A tryptophan sits at the very end of our target's chain, offering a broad aromatic face at one edge of the binding site. The target is the UPF0538 protein C2orf76 homolog, isoform X1, from Elasmobranchii, and its partner here was a 69-residue minibinder.

Here is the target sequence: MSSEKITVTVRLVRSFEHRNFKPVVYHDVNVNQSVKEFLSFLQNDVSSKPGLPPPFRKHTYDTLKIIHQAHGAKTNDLVVSLDNDDQLILKETSTLKEAGVAHETEMAYFKKEDYETYKTNPVVIW

And here is the starting binder: NEEEDYEEEYYFRDMFDFFLEEFRKQGGKFEEDSQDYKDFLRIYDEIKGYADRFPRVYRLFKRLYELNQ

This is the structural model for those sequences.
């Protein structure tokens, strides 16, 4: 069985209401690995990644959700859609491919507790 | 635009709050060779380029730098 290597963007979300996030590009990602394996990789890589601001390196992330952009991107238009969690949140028992991850997919990586709190009162702070 | 300015200023404020907390934990002075101090100096250098756009957060960084001297 051949492996398939893709490039993905992982958007690290430190805050939803402040739109405080940073994208990280990952090359050579095996699309046939499990989501659980990819989450473990991200946890280790992000916590020690050179050049990442310390608040982002030390923040806790546990959930991935695919980001769909319906239009050409404006800076910070969408951090994460609040809909379609069942389809877009990656399930640990799936492979990346089964979860719908493909070449050039962008995914948000965040703390689920923060996401659930934000969904209750989705106010953007300026 | 205002949305981008808010986000960029908040990015620096979040980092300032992080560094202030670490400064306090270390007894009001960064350890000279610590990664925290190296990161602080790098970000302080970056915010200098934003002094006109984000003068309040720039002054916070400058003051913390001066307190550490």

Every structure I'll describe was computed, and every effect on binding is a model's judgment of the interface, with nothing measured.

The binder's first helix supplied most of the starting contacts. Its early turns lay against the target's Trp126 and a stretch comprising His18, Arg19 and Asn20. Its later turns covered three consecutive target prolines, Pro53, Pro54 and Pro55, while acidic residues on the binder's second helix paired with the target's Arg57 and Lys58. A script made each mutant from the best design so far, which I'll call the baseline, and mutations were carried forward only when the prediction improved.

Let's begin with Y10N. The binder's Tyr10, on the first helix, rested against the target's His18 and Asn20. This mutant was predicted to bind worse and was dropped. The model could not place it reliably, so I can only infer that a small amide was a poor substitute for the ring's flat surface.

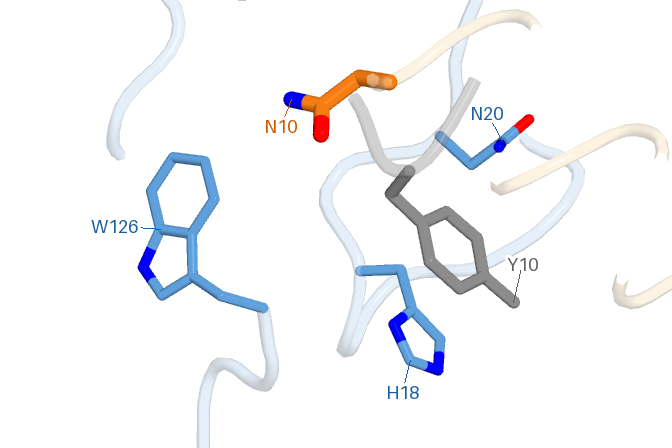
Y10N beside the target's His18, Asn20 and Trp126, with the old side chain gray, the new one orange and target residues blue. The close-ups each come from a single predicted structure, whose polar contacts are dashed; the text goes by what most predictions agree on, which may be fewer bonds.

One turn earlier, Y6R replaced a tyrosine that touched the target's His18, Ile125 and Trp126 and hydrogen-bonded to His18 and the backbone of Ile125. By computation, the mutation appeared neutral, and it was not kept. Arginine retained only the Trp126 contact, but the binder's Glu7 now reached Trp126 too, and its Tyr10 gained a hydrogen bond to the target's His18. Those neighbors may have made up the difference.

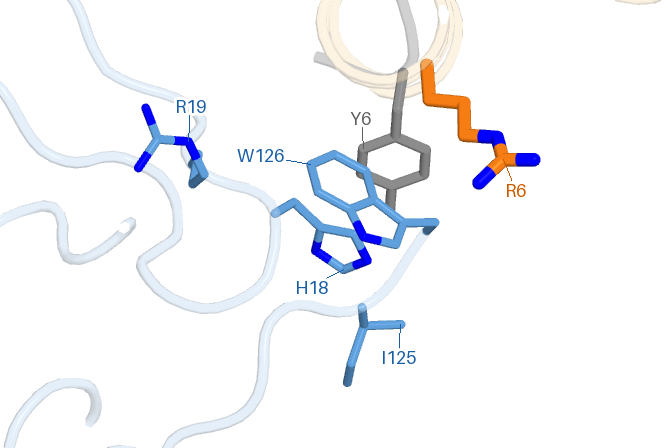
Y6R with the target's His18, Arg19, Ile125 and Trp126.

M15F changed a methionine in the middle of the first helix, lying against the target's Pro53 and Pro55. The predicted consequence for complex formation was a loss, so methionine stayed. No dependable bound arrangement emerged. Perhaps a rigid phenyl ring was too bulky for the space beside the prolines.

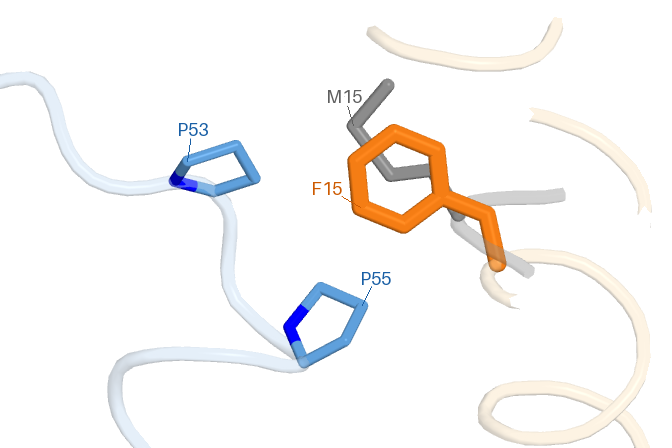
M15F next to the target's Pro53 and Pro55.

Near the binder's amino terminus, E3Q altered a glutamate that leaned on the target's Trp126. In this binder, the mutation boosted modelled binding, and it entered the baseline. Glutamine touched the same tryptophan, while the binder's Asp14 lost its packing against the target's Arg14. The contacts don't explain the gain, though a neutral amide may sit more comfortably by an aromatic face than a carboxylate does.

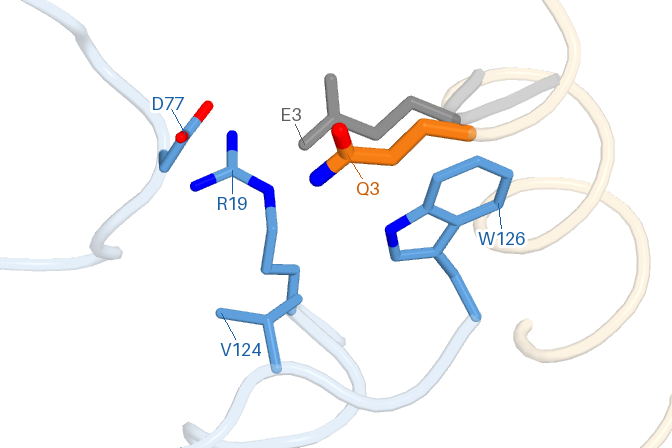
E3Q among the target's Arg19, Asp77, Val124 and Trp126.

Y10V took us back to the tyrosine resting on the target's His18 and Asn20. Set against the new baseline, its predicted binding was inferior, and it was discarded. As with asparagine, the model found no convincing placement. Valine is hydrophobic but short, which suggests that greasiness alone could not replace the ring's reach.

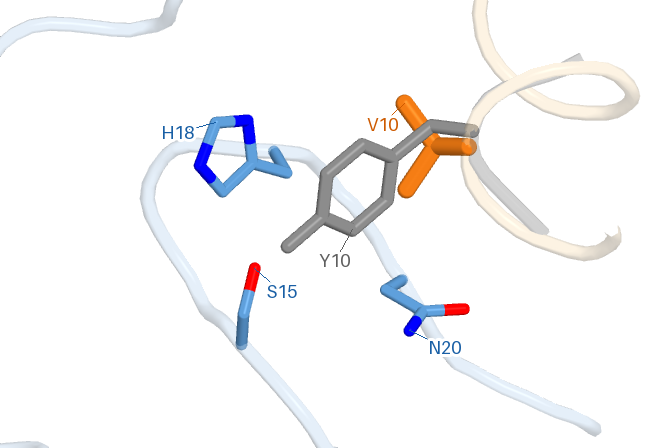
Y10V with the target's Ser15, His18 and Asn20.

Farther along the helix, F18W enlarged a phenylalanine that contacted the target's Pro54, Pro55 and Lys58. This one was a keeper, expected to bind better, and it joined E3Q in the baseline. Tryptophan stayed on both prolines and let go of Lys58. Proline rings stack well against aromatic faces, so the broader indole probably covered them more effectively.

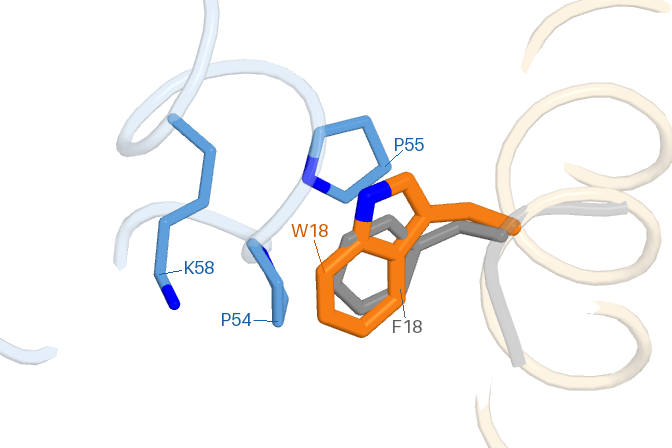
F18W beside the target's Pro54, Pro55 and Lys58.

Y10F removed just the hydroxyl from the tyrosine lying against the target's His18 and Asn20. The change appeared neutral in the prediction, so tyrosine remained. Phenylalanine preserved both contacts. Put that beside the asparagine and valine results, and the aromatic ring looks like the useful part of this side chain.

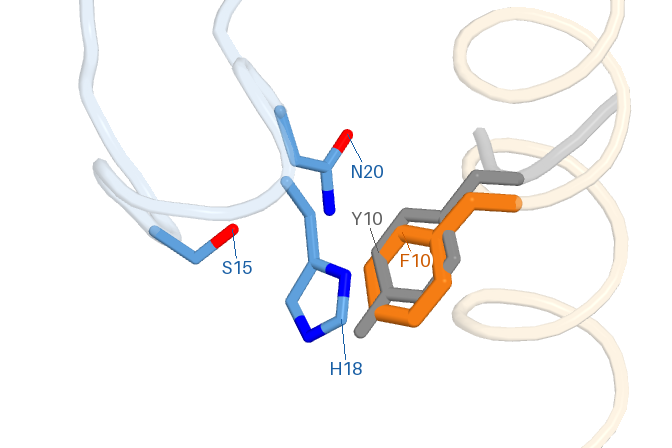
Y10F near the target's Ser15, His18 and Asn20.

E2W/Q3F/W18D made three changes at once. In the baseline, the binder's Glu2 and Gln3 both touched the target's Trp126, and the binder's Trp18 covered the target's Pro54 and Pro55. The computed result was a large loss, and none of the three was retained. There was no trustworthy complex to inspect. Swapping an indole for a small charged group over the prolines is a plausible culprit, but these mutations were not tried separately.

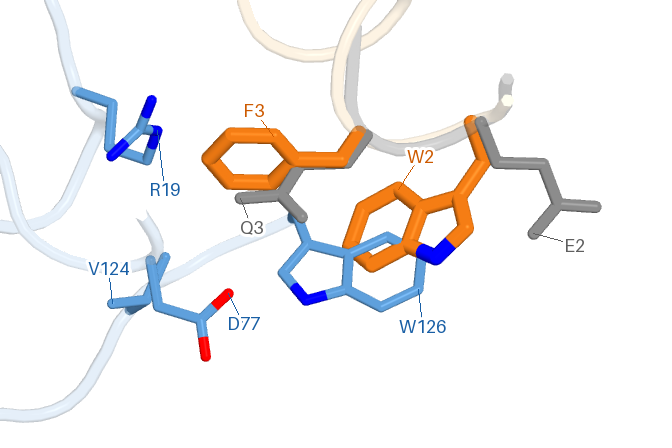
Q3F and E2W laid onto the earlier design's pose, with the target's Arg19, Asp77, Val124 and Trp126.

Next came Y6L, at the tyrosine that hydrogen-bonded to the target's His18 and lay against Ile125 and Trp126. It reduced predicted binding and was set aside. Leucine held on to Trp126 alone. The binder's Glu7 gained a contact with that tryptophan as its Glu2 lost one, and its Trp18 reached the target's Lys58. Unlike in the arginine mutant, no neighbor supplied a replacement hydrogen bond to His18, which may account for the loss.

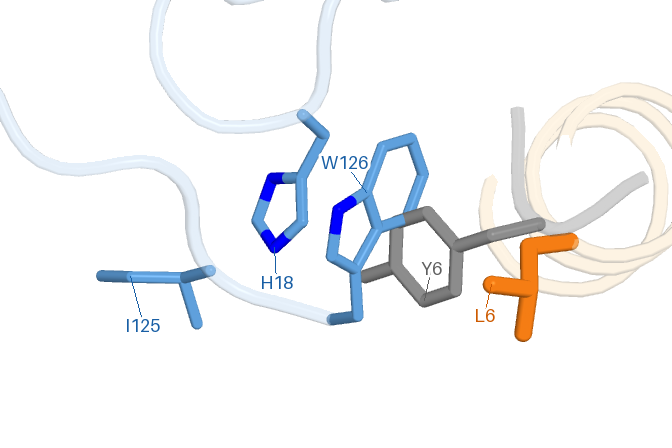
Y6L with the target's His18, Ile125 and Trp126.

Y6F kept the ring of that same tyrosine, which touched the target's Ile125 and Trp126, but removed the hydroxyl available to the target's His18. Compared with the baseline, its modelled binding was weaker, so tyrosine stayed again. Phenylalanine touched only Trp126, although the binder's Trp18 picked up the target's Lys58. Here the hydroxyl seemed to matter, perhaps because its hydrogen bond also held the ring near Ile125.

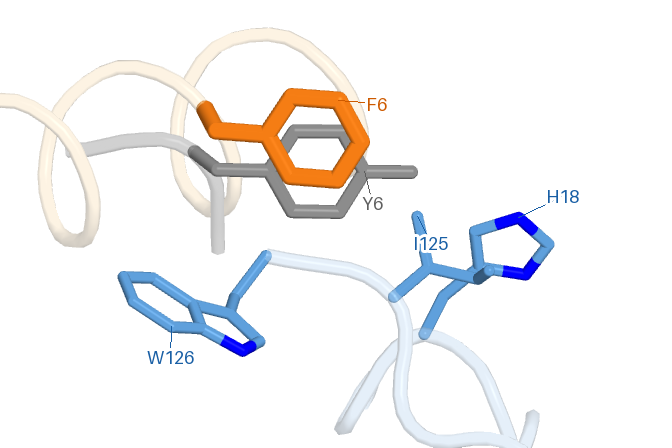
Y6F alongside the target's His18, Ile125 and Trp126.

W18L put leucine in place of the indole covering the target's Pro54 and Pro55. The mutant was dropped, with binding predicted to be far worse. The model could not settle on how it would dock. Since phenylalanine had served here and tryptophan had done better, the prolines seemed to call for a wide, flat surface that leucine lacks.

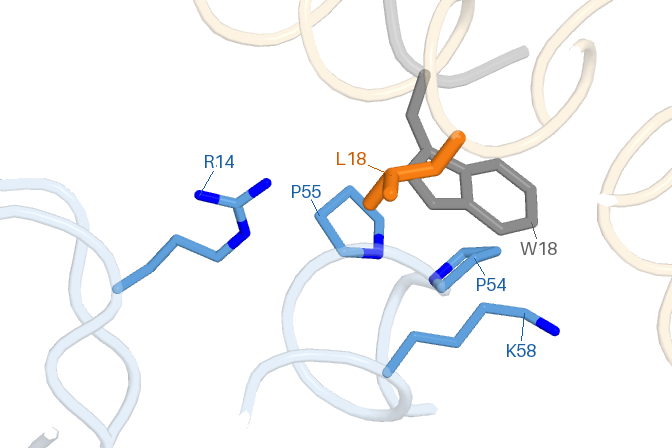
W18L with the target's Arg14, Pro54, Pro55 and Lys58.

Next door, F19R replaced a phenylalanine that rested on the target's Pro54. In the calculation, it appeared to compromise binding severely, and it was rejected. No reliable complex was obtained. Arginine would remove a nonpolar contact and bring positive charge toward a target helix already carrying Arg57 and Lys58, and either effect could have hurt.

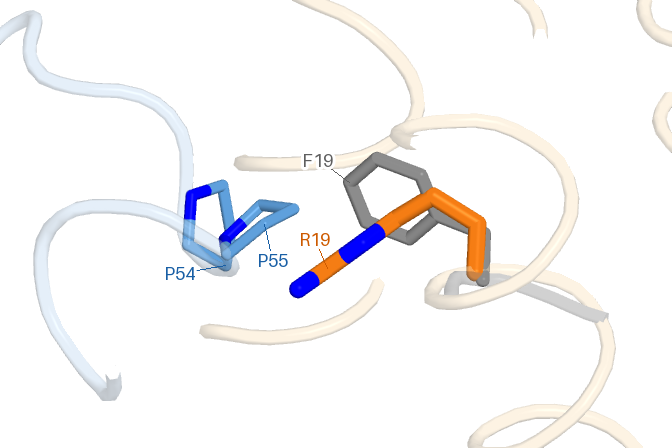
F19R laid onto the earlier design's pose, beside the target's Pro54 and Pro55.

M15I revisited the methionine against the target's Pro53 and Pro55. For complex formation, the prediction was a large gain, and the baseline became E3Q/M15I/F18W. Isoleucine touched the same two prolines. Around it, the binder's Asp14 regained packing against the target's Arg14, and the target's Lys58 met the binder's Trp18 and formed a salt bridge with the binder's Asp36. A compact, branched side chain may have seated the helix better than flexible methionine or bulky phenylalanine.

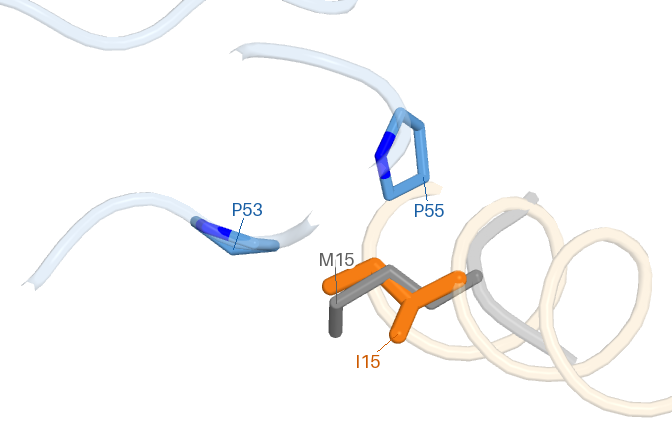
M15I against the target's Pro53 and Pro55.

D5Q changed an aspartate early in the first helix that had no consistent contact with the target. It did not appreciably alter predicted binding and was not adopted. Glutamine found no lasting partner either, so this position probably contributed little. The binder's Asp14 lost its packing against the target's Arg14, at no evident cost.

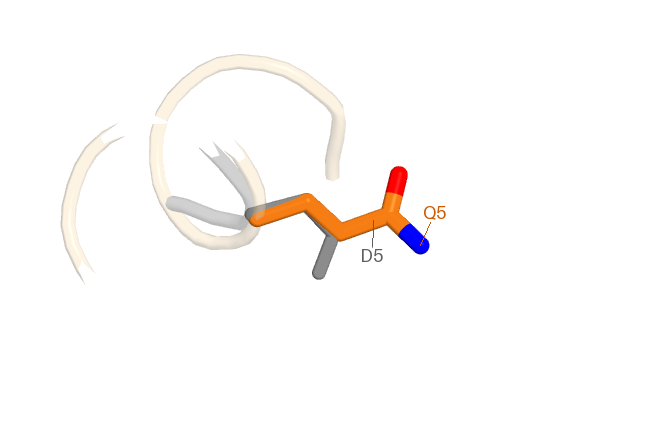
D5Q on the binder, with no target residue close enough to be drawn.

F30W enlarged a phenylalanine in a binder loop, also without a regular partner on the target. Its computed binding was essentially indistinguishable from that of the baseline, which stood. Tryptophan likewise stayed off the interface, a likely reason it mattered so little. The binder's Asp14 lost packing with the target's Arg14, and its Asp36 lost the salt bridge to the target's Lys58, suggesting that neither contact was decisive.

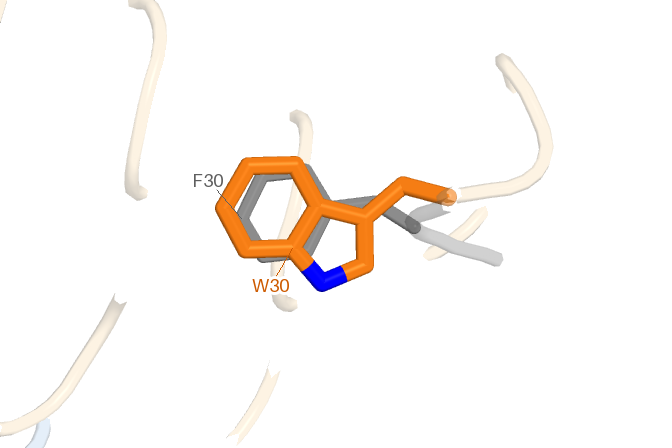
F30W on the binder, with no target residue near enough to show.

E2S shortened the glutamate near the binder's tip that touched the target's Trp126. The prediction showed neither gain nor loss, so glutamate remained. Serine still touched the tryptophan, and packing between the binder's Asp14 and the target's Arg14 slipped away again. Apparently this position needed neither length nor negative charge.

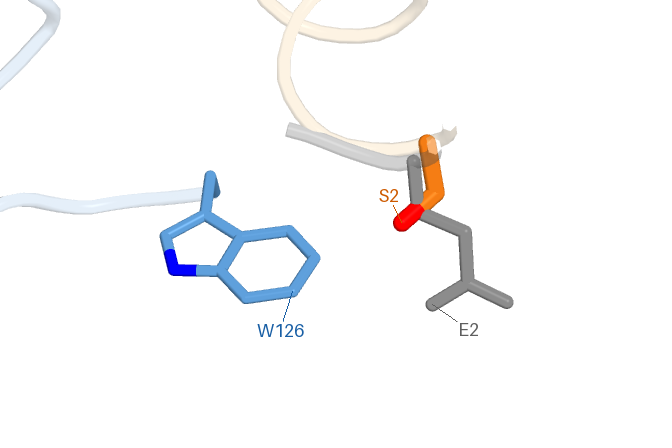
E2S beside the target's Trp126.

D14R reversed the charge of the binder's Asp14, which lay against the target's Arg14, formed a salt bridge with it, and hydrogen-bonded to the target's Asn20. According to the model, binding suffered badly, and the mutant was discarded. It could not be docked with any certainty. The likely reason is that an attractive pair became two positive charges facing each other.

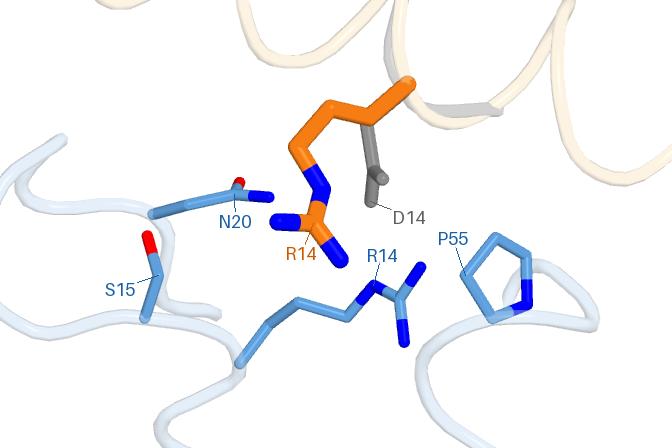
D14R laid onto the earlier design's pose, with the target's Arg14, Ser15, Asn20 and Pro55.

E2K/E7F/E21K replaced three glutamates on the binder's first helix. Glu2 touched the target's Trp126, Glu7 lay against the target's Arg19 in a salt bridge, and Glu21 had no stable target contact. Together, the mutations boosted predicted binding, and all were kept.

The new Phe7 nestled among the target's His18, Arg19, Val124 and Trp126, while the binder's Lys2 only grazed Trp126 and its Lys21 remained unengaged. The binder's Glu4 took over the salt bridge to Arg19. Elsewhere, the binder's Tyr11 and Asp14 lost packing with the target's Pro53 and Arg14, respectively, and its Asp36 lost the bridge to the target's Lys58. A ring spanning two target segments is an appealing explanation, but no mutant isolated E7F, so the credit belongs to the set.

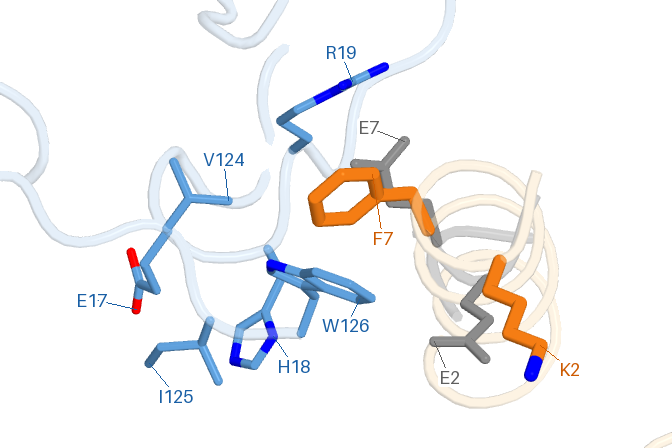
E7F and E2K with the target's Glu17, His18, Arg19, Val124, Ile125 and Trp126.

That made E2K/E3Q/E7F/M15I/F18W/E21K the best design overall, with a confidently modelled interface and predicted binding far better than at the start.

Here is its sequence: NKQEDYFEEYYFRDIFDWFLKEFRKQGGKFEEDSQDYKDFLRIYDEIKGYADRFPRVYRLFKRLYELNQ

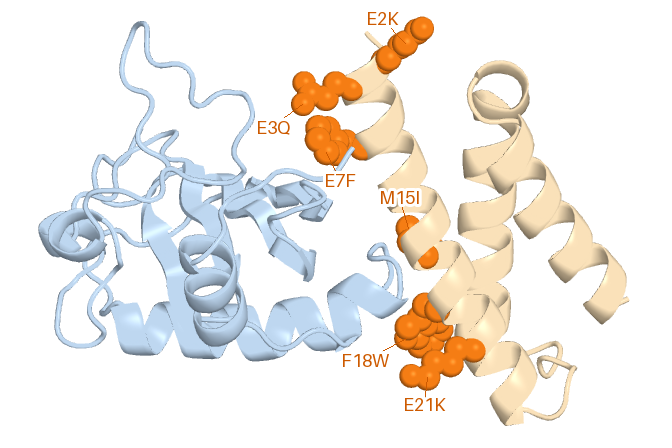
The whole final complex, with the target pale blue, the binder pale orange and side chains that differ from the start as orange spheres.

So what does this target want from a binder? Over its three prolines, the predictions favored carefully shaped nonpolar side chains: isoleucine at binder position 15, tryptophan at 18 and phenylalanine at 19. In the best design, the binder's second helix backed these up, though its residues were never varied: Asp39 paired with the target's Arg57, Arg42 hydrogen-bonded to the backbone of the target's Pro50, and Ile43 touched the target's Pro53.

In the middle of the site, the predictions favored aspartate at binder position 14, facing the target's Arg14 and Asn20, and an aromatic ring at 10, with or without a hydroxyl. Toward the target's Trp126, they favored glutamine over glutamate at binder position 3 and a hydrogen-bonding tyrosine at 6, although arginine was tolerated there in the starting design. Phenylalanine at 7 looked promising as part of a combination, while the single changes at 2, 5 and 30 made little difference.

As for what to avoid, the predictions argued against small side chains at binder position 10, purely nonpolar replacements at 6 and a bulky ring at 15. Most strongly, they argued against giving up the aromatic face at 18 or putting arginine at 14 or 19.